# Substitutions in a nanobody against a helix-turn-helix regulator

The nanobody covered a patch of helices and adjoining loops on a helix-turn-helix transcriptional regulator from Carnobacterium. On this surface, leucine, isoleucine and phenylalanine lay among glutamines, glutamates and lysines. All structures and binding outcomes described here came from computation, with nothing measured.

Target sequence: MWLQIRKGVGAMNLISKLRKEQGISQKQLGKLLNVGQQCISSWENERTNPTPFQMQQMEELFKVKKEKIFSVIFYGKEREFKSEK

Starting nanobody (VHH): QVQLQESGGGLVQPGGSLRLSCAASGSISSDNNMGWYRQTPGNQRELVATIFSIGAKVYADSLKGRFTISRENAENTVYLQMNSLKPEDTAIYYCKYVYTSEDGDTYAYWGQGTQVTVSS

Backbone model:
Amino acid sequence: MWLQIRKGVGAMNLISKLRKEQGISQKQLGKLLNVGQQCISSWENERTNPTPFQMQQMEELFKVKKEKIFSVIFYGKEREFKSEK
Amino acid sequence: QVQLQESGGGLVQPGGSLRLSCAASGSISSDNNMGWYRQTPGNQRELVATIFSIGAKVYADSLKGRFTISRENAENTVYLQMNSLKPEDTAIYYCKYVYTSEDGDTYAYWGQGTQVTVSS
């Protein structure tokens, strides 16, 4: 088993993907979650982590399990990595 | 498989109102988000409004005061009430249906569009 790279880029959180599929900006998502646009950007780029309450808010908003949105937080960097054949 | 049926477009004078409707049918989920986009020739589609399954609404900043999105939960139908229409609102309006599974797999569907023309 190999890891892709040491940056921990095996799986990023899904905030940006989910947000873009809904067609909304970081600022608009921030308004929905009562945070600033830079806070959303910081979460999407994994500079900071949302609180457990904020993760729950995103689960309810997007209807995706928070453990799936934030798999690195919940499963750590030791989660299973599938190699290219 | 999701089918979207849009209606309510047409020709209106400046200052007038229109109400667009979009009904979703087929293999639909109650956990969907629906919204409206618009497109003018030579430009990309732009968001007009989105309503999430939990009722949260997002509007394009320039349109919030004139347009209102709503939905009928039991019928999977979304509406766009457009008031105080201006010639710059002339566009094809598209309905979008988005379902995201609990595992994060996202499925998006588009309607065929309905023309809104505001003659100056």

Residues are numbered sequentially along each chain, without an antibody numbering scheme. At the outset, the binder's CDR1 lay against target Q22 and K63, its CDR2 against a stretch including target I24, L32 and L61, and its CDR3 against target E21 and V64. Each variant was made from, and compared with, the best design so far, called the reference.

## N32L

Binder N32, in CDR1, had no steady contact with the target. Replacing it with leucine likely favored complex formation, and the variant became the reference.

The leucine made no steady contact either, but other binder residues shifted. N33 traded its hydrogen bond to target Q22 for one to the backbone of target L61, T50 bonded to the Q22 backbone, and K96 formed a salt bridge with target E21, while G104 lost its bond to target K17. The benefit was probably indirect, through the shape of CDR1.

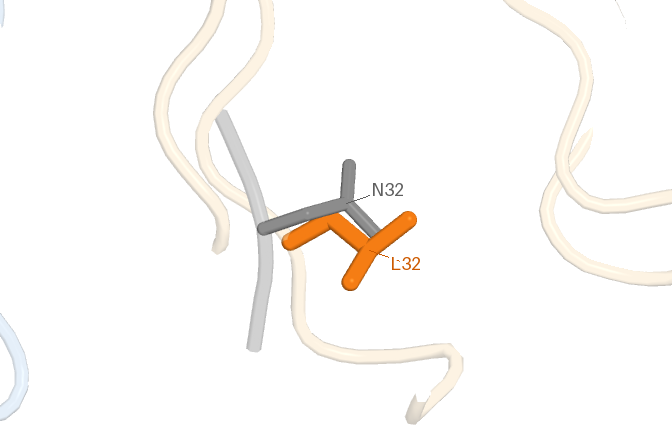
N32L in close-up, with the old side chain gray and the new one orange; target residues, blue in these views, are too distant to appear. The close-ups each come from a single predicted structure, whose polar contacts are dashed; some don't hold up in repeat predictions, and the text doesn't count them.

## T100R

Binder T100, in CDR3, packed against target V64. Predicted affinity for the T100R variant went down sharply, and the reference stood.

No reliable pose emerged. The long, charged side chain may have been hard to accommodate among these particular neighbors.

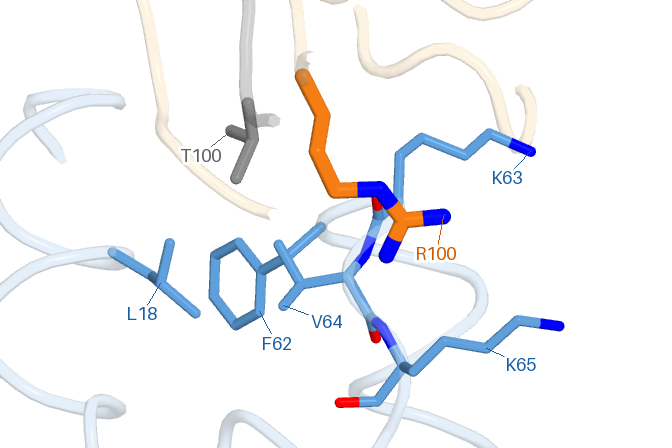
T100R laid onto the earlier pose, near target F62, K63 and V64.

## M34Y

Binder M34, in CDR1, had no lasting contact with the target. Under M34Y, predicted binding was better, and the tyrosine was carried forward alongside N32L.

The contacts did not explain the gain, as tyrosine also stayed off the target. This position usually points into a nanobody's core, so it may have changed how CDR1 was supported.

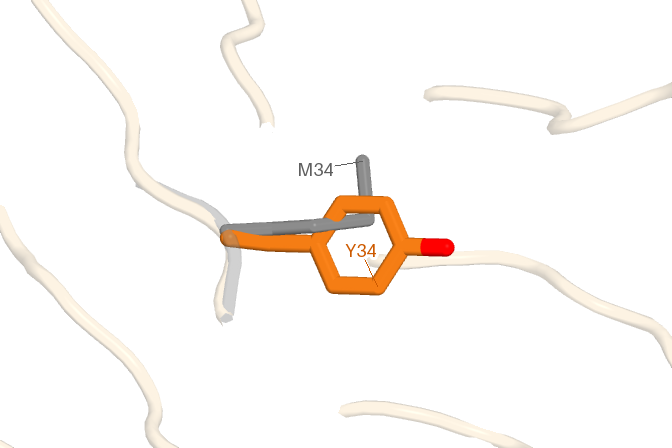
M34Y, with no target residue close enough to draw.

## T100R on the Y34 background

Binder T100 still rested on target V64 when arginine was tried again. Following T100R, the target was predicted to be bound far worse than by the reference, so threonine stayed.

This time R100 packed on V64, and binder D61 gained a salt bridge with target K31. However, the binder lost its links from N33 to target L61, S53 to target K63 and K96 to target E21. In this setting, fitting the arginine seemed to disturb all three loops.

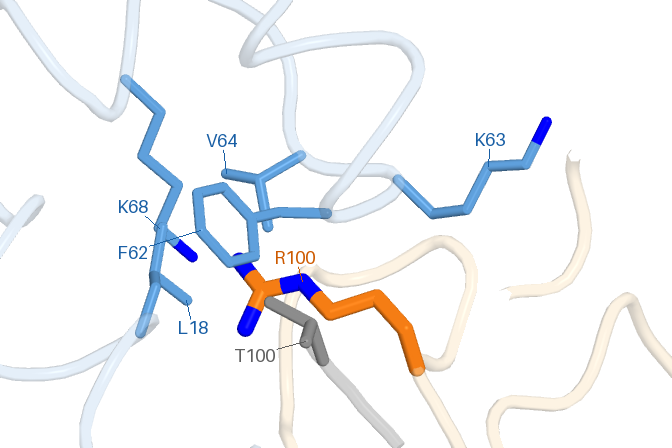
T100R beside target F62, K63, V64 and K68.

## F52Q

Binder F52, in CDR2, packed against target Q22, L32 and L61. Given glutamine here, the binder would likely bind the target far worse, and the substitution was dropped.

The variant could not be placed with confidence. A flexible, polar amide was probably a poor replacement for a flat, nonpolar ring lying against two leucines.

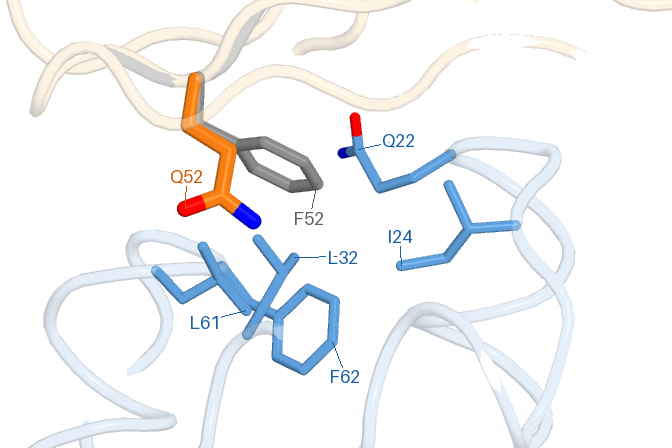
F52Q laid onto the earlier pose, among target Q22, L32 and L61.

## V98T

Binder V98, in CDR3, packed on target E21 and Q22. V98T likely disfavored complex formation and was not kept.

Threonine resembles valine in shape but has a hydroxyl in place of one methyl, and it exchanged the packing for a hydrogen bond to Q22. Binder L47 gained contact with target G23, while binder D105 lost its salt bridge to target K17. With the surrounding residues unchanged, the new bond apparently did not repay the losses.

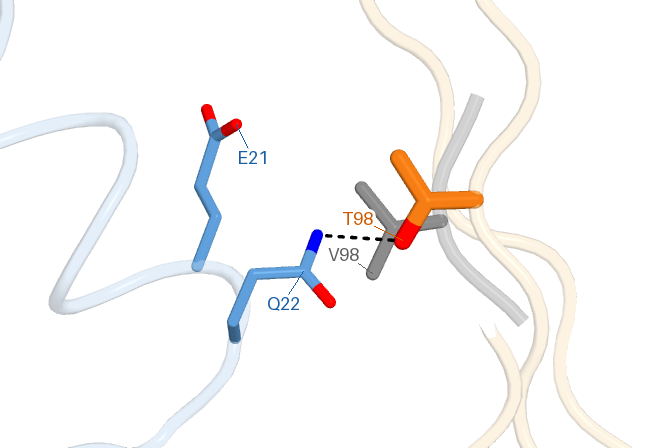
V98T next to target E21 and Q22.

## L32S, N33D, D105E and T106V

In the binder's CDR1, L32 had no steady contact, while N33 packed on target Q22 and bonded to the target L61 backbone. In CDR3, D105 paired with target K17, and T106 both packed on and hydrogen-bonded to target E21. Predicted affinity for the fourfold variant fell steeply, and it was set aside.

There was no dependable pose. Valine lacks the hydroxyl that bonded to E21, and aspartate cannot donate a hydrogen bond as asparagine does, but no single substitution could be blamed.

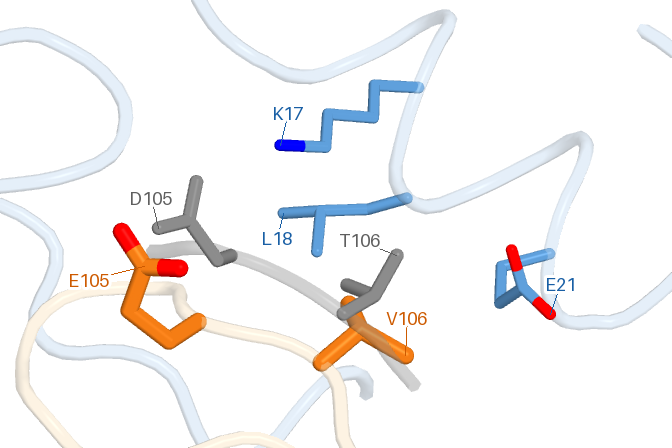
T106V and D105E laid onto the earlier pose, near target K17, L18 and E21.

## F52Y

This substitution added a hydroxyl to binder F52, the ring lying on target Q22, L32 and L61. Under F52Y, modelled binding was much worse, and phenylalanine remained.

Again no confident pose was found. Together with F52Q, this suggested a snug, nonpolar site where even an aromatic residue suffers for carrying a polar tip.

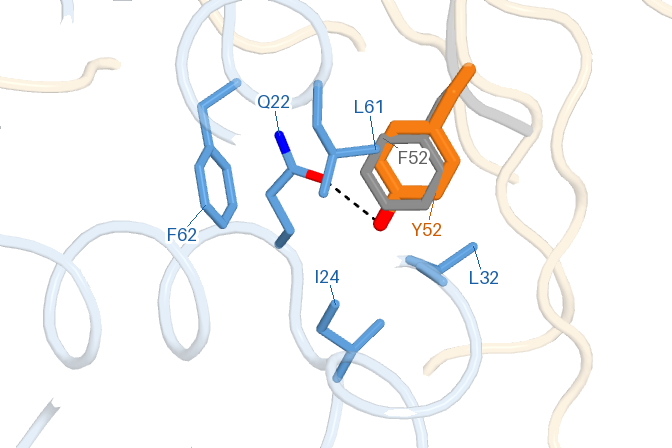
F52Y among target Q22, I24, L32, L61 and F62.

## Y59R

Binder Y59, in CDR2, hydrogen-bonded to target Q28 through its backbone. Following Y59R, the target was expected to be bound far worse than by the reference, which was retained.

The backbone bond survived and binder F52 gained packing on target I24, but binder K96 lost its salt bridge to target E21. These changes hardly explained so large a drop. The tyrosine ring may have helped support the binder's own structure.

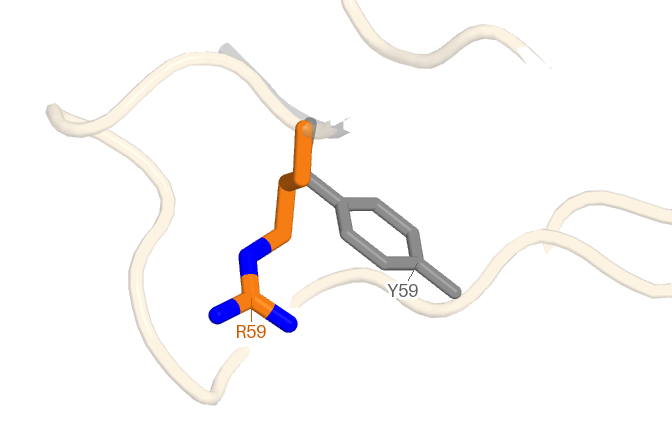
Y59R, with no target residue within drawing range.

## D103S

Binder D103, in CDR3, only grazed target K68. With serine here, the binder would likely bind the target no differently, and the reference was unchanged.

S103 made a backbone hydrogen bond to K68. Neither that bond nor the missing negative charge appeared to matter much at this edge of the interface.

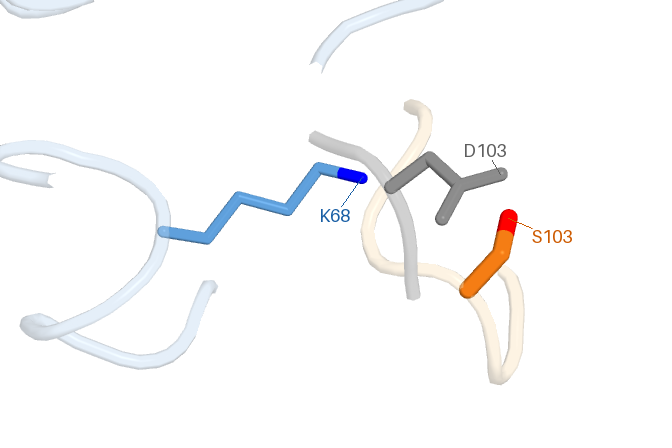
D103S near target K68.

## D31G, Y34M, K57T and E102Y

Binder D31 packed on target K63, binder Y34 had no steady contact, and binder K57 and E102 brushed target L32 and K68, respectively. The four substitutions together likely disfavored complex formation and were discarded.

G31 lost the K63 contact, M34 stayed off the target, T57 still brushed target L32, and Y102 just reached target K65. Undoing the earlier M34Y gain was a plausible contributor, though the variant did not separate it from the rest.

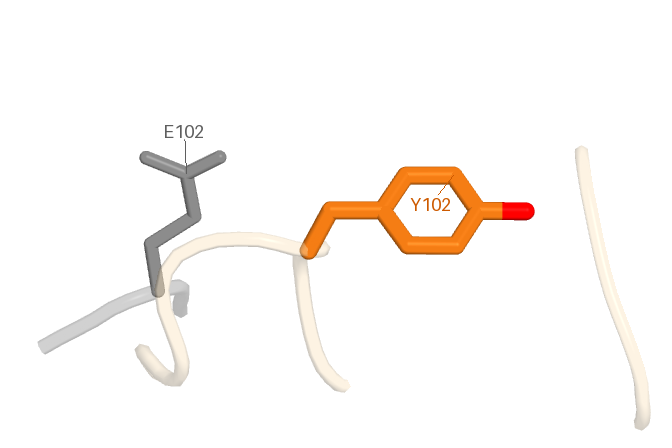
E102Y, with the old binder laid onto the new pose and no target residue close enough to draw.

## N33S, I54T, V98S and T100R

Binder N33 packed on target Q22 and bonded to the target L61 backbone, while binder I54 packed on target E60 and L61. Binder V98 lay on target E21 and Q22, and binder T100 on target V64. Predicted affinity for this variant went up, and it became the reference with all four substitutions.

S33 and S98 both hydrogen-bonded to Q22, while T54 kept only a light touch on E60 and L61. R100 packed on V64 and bonded to the backbone of target F62 and K63. Binder L32 now settled against target Q22, F62 and K63. The binder gave up its T50 bond to Q22 and its salt bridges from K96 and D105.

Arginine had twice fared badly alone, so its value evidently depended on context. The smaller residues may have let the loops reseat so that it could reach the backbone carbonyls, although none of the four could be credited individually.

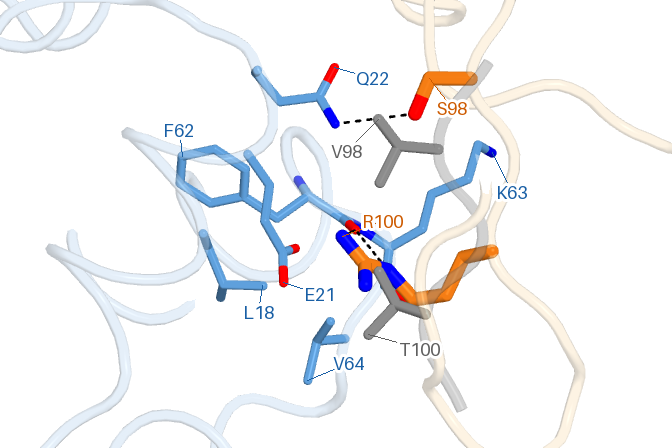
T100R and V98S with target E21, Q22, F62, K63 and V64.

## L32F, S53L, Y59F and S98Y

Binder L32 packed on target Q22, F62 and K63. Binder S53 hydrogen-bonded to K63, S98 to Q22, and the Y59 backbone to target Q28. Under these four substitutions, computed binding was far worse, and none was kept.

F32 lost steady contact, L53 merely packed on K63, and F59 preserved the backbone bond. Y98 packed on target E21 and Q22 and bonded to the E21 backbone. Binder R100 left the K63 backbone and gained a salt bridge with E21. The added bulk may collectively have crowded a close fit.

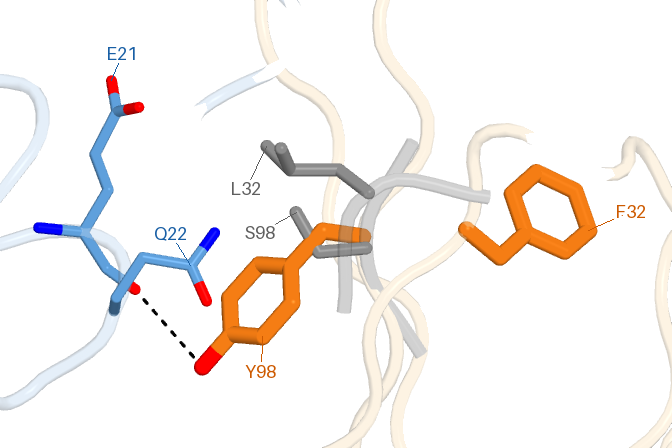
L32F and S98Y near target E21 and Q22, with the old binder laid onto the new pose.

## S33H

Binder S33 formed a hydrogen bond with target Q22. Following S33H, the target was predicted to be bound much worse than by the reference, so serine stayed.

Histidine packed on Q22 without the bond. Binder R100 again exchanged the target K63 backbone for a salt bridge with target E21, and binder D61 lost its pairing with target K27. The ring was probably too large for a position that had accepted asparagine and serine.

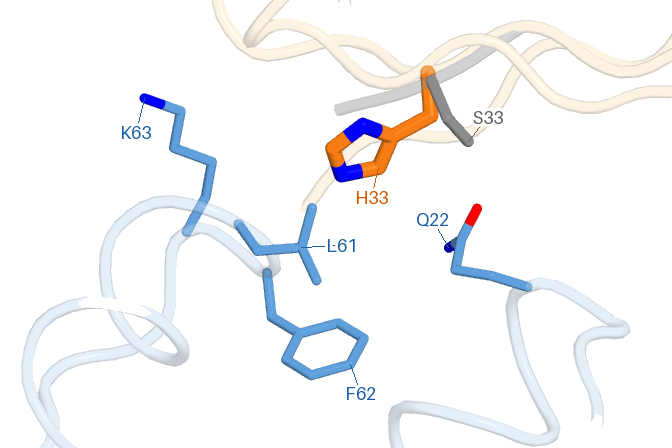
S33H near target Q22, L61, F62 and K63, with the old binder laid onto the new pose.

## S30D

Binder S30, in CDR1, had no steady contact with the target. Given aspartate, the binder would likely bind about as well as before, and the reference held.

D30 only skimmed target K63. Opposite charges at an exposed rim are screened by water, which may explain the lack of benefit.

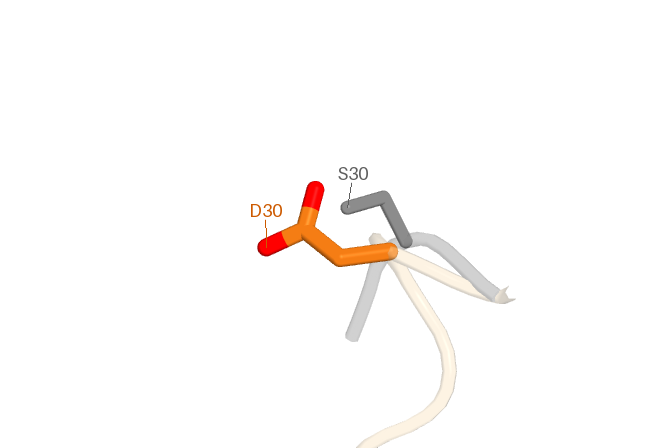
S30D, with no target residue near enough to show.

## K57I

Binder K57, in CDR2, lightly touched target L32. K57I likely left complex formation unaffected and was not adopted.

Isoleucine touched that leucine just as lightly. A nonpolar side chain presumably gained little because it buried little of the target.

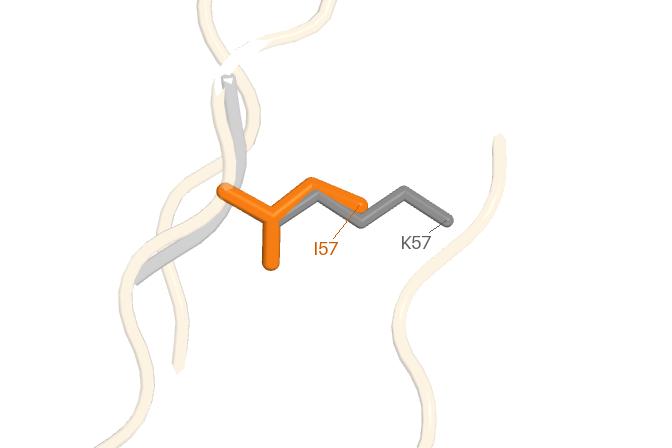
K57I, with no target residue drawn at this distance.

## D103E

Binder D103 still made glancing contact with target K68. Predicted affinity for the D103E variant stayed about the same, and aspartate was retained.

The longer glutamate also only grazed K68. As with D103S, the result pointed to a tolerant, peripheral position.

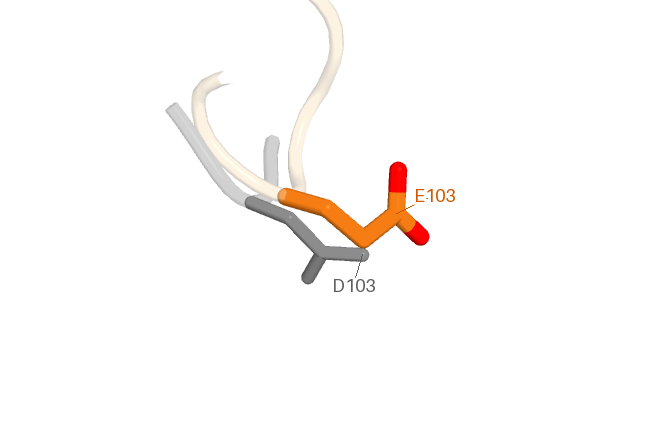
D103E, with no target residue close enough to appear.

## T50A, V58I, R100L and D103E

Binder T50 and D103 brushed target Q22 and K68, respectively, and binder V58 packed on target I24, Q28 and L32. Binder R100 bonded to the target F62 and K63 backbone and lay on V64. Under the four substitutions, predicted binding was far worse, and the variant was rejected.

No trustworthy pose resulted. D103E had been neutral alone, so suspicion fell on the others. Leucine cannot make arginine's side-chain hydrogen bonds, and isoleucine might have overfilled position 58, but neither was isolated.

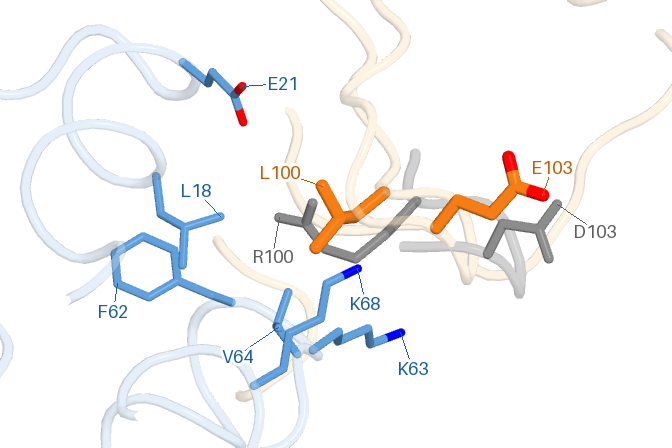
R100L and D103E with target F62, K63, V64 and K68.

## L32P

Binder L32 rested against target Q22, F62 and K63. Following L32P, the target was expected to be bound far worse than by the reference, and leucine was kept.

Proline made no steady contact, and binder S98 lost its bond to Q22. Binder D31 packed on K63 and binder R100 paired with target E21, apparently without compensating. Proline probably both removed useful packing and constrained the CDR1 backbone.

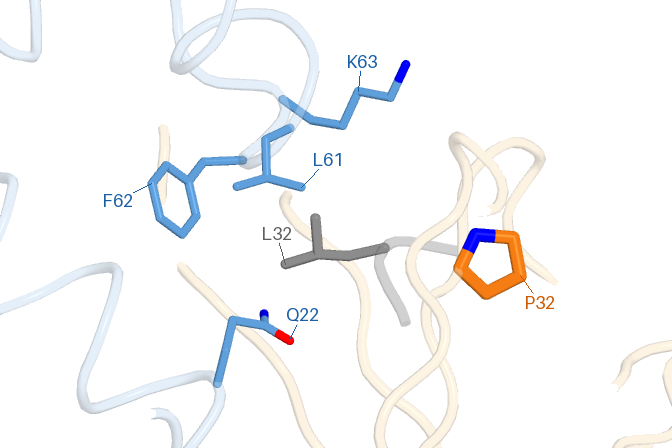
L32P beside target Q22, L61, F62 and K63.

## The final design

The best design overall carried N32L, N33S, M34Y, I54T, V98S and T100R. It was predicted to bind far better than the starting nanobody, and its interface was modelled with confidence.

Final sequence: QVQLQESGGGLVQPGGSLRLSCAASGSISSDLSYGWYRQTPGNQRELVATIFSTGAKVYADSLKGRFTISRENAENTVYLQMNSLKPEDTAIYYCKYSYRSEDGDTYAYWGQGTQVTVSS

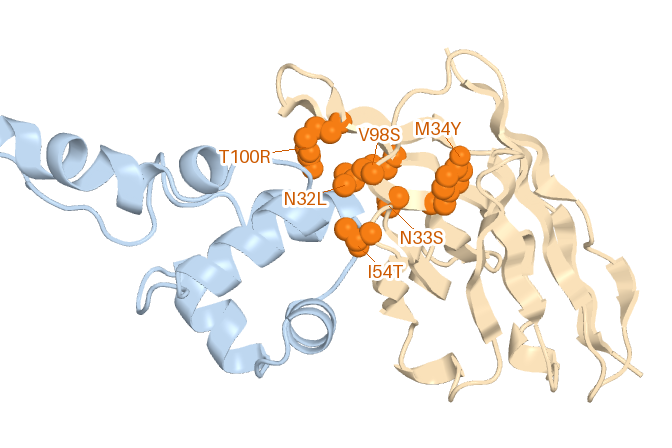
The whole final complex, with the target pale blue, the binder pale orange and the side chains that differ from the start as orange spheres.

## What this target wants from a binder

The predictions favored a close fit around target Q22, with binder L32 and F52 packing against it and small serines at binder positions 33 and 98 supplying hydrogen bonds. Binder F52 and V58 provided nonpolar cover for target L61, I24 and L32. Arginine at binder position 100 suited the backbone of target F62 and K63, but was favored only in company with N33S, I54T and V98S.

Around this center, the binder's S53 bonded to target K63, its Y59 backbone to target Q28, and its K96 and T106 to target E21, while its D61 paired with target K27. Tyrosine was preferred to methionine at binder position 34 despite making no steady contact.

In the binder, the predictions argued against polar groups at 52, histidine at 33, proline at 32 and arginine at 59. Single substitutions at 30, 57 and 103 changed little. An extra salt bridge was no assurance of progress, since binder R100 paired with target E21 only in variants predicted to bind far worse.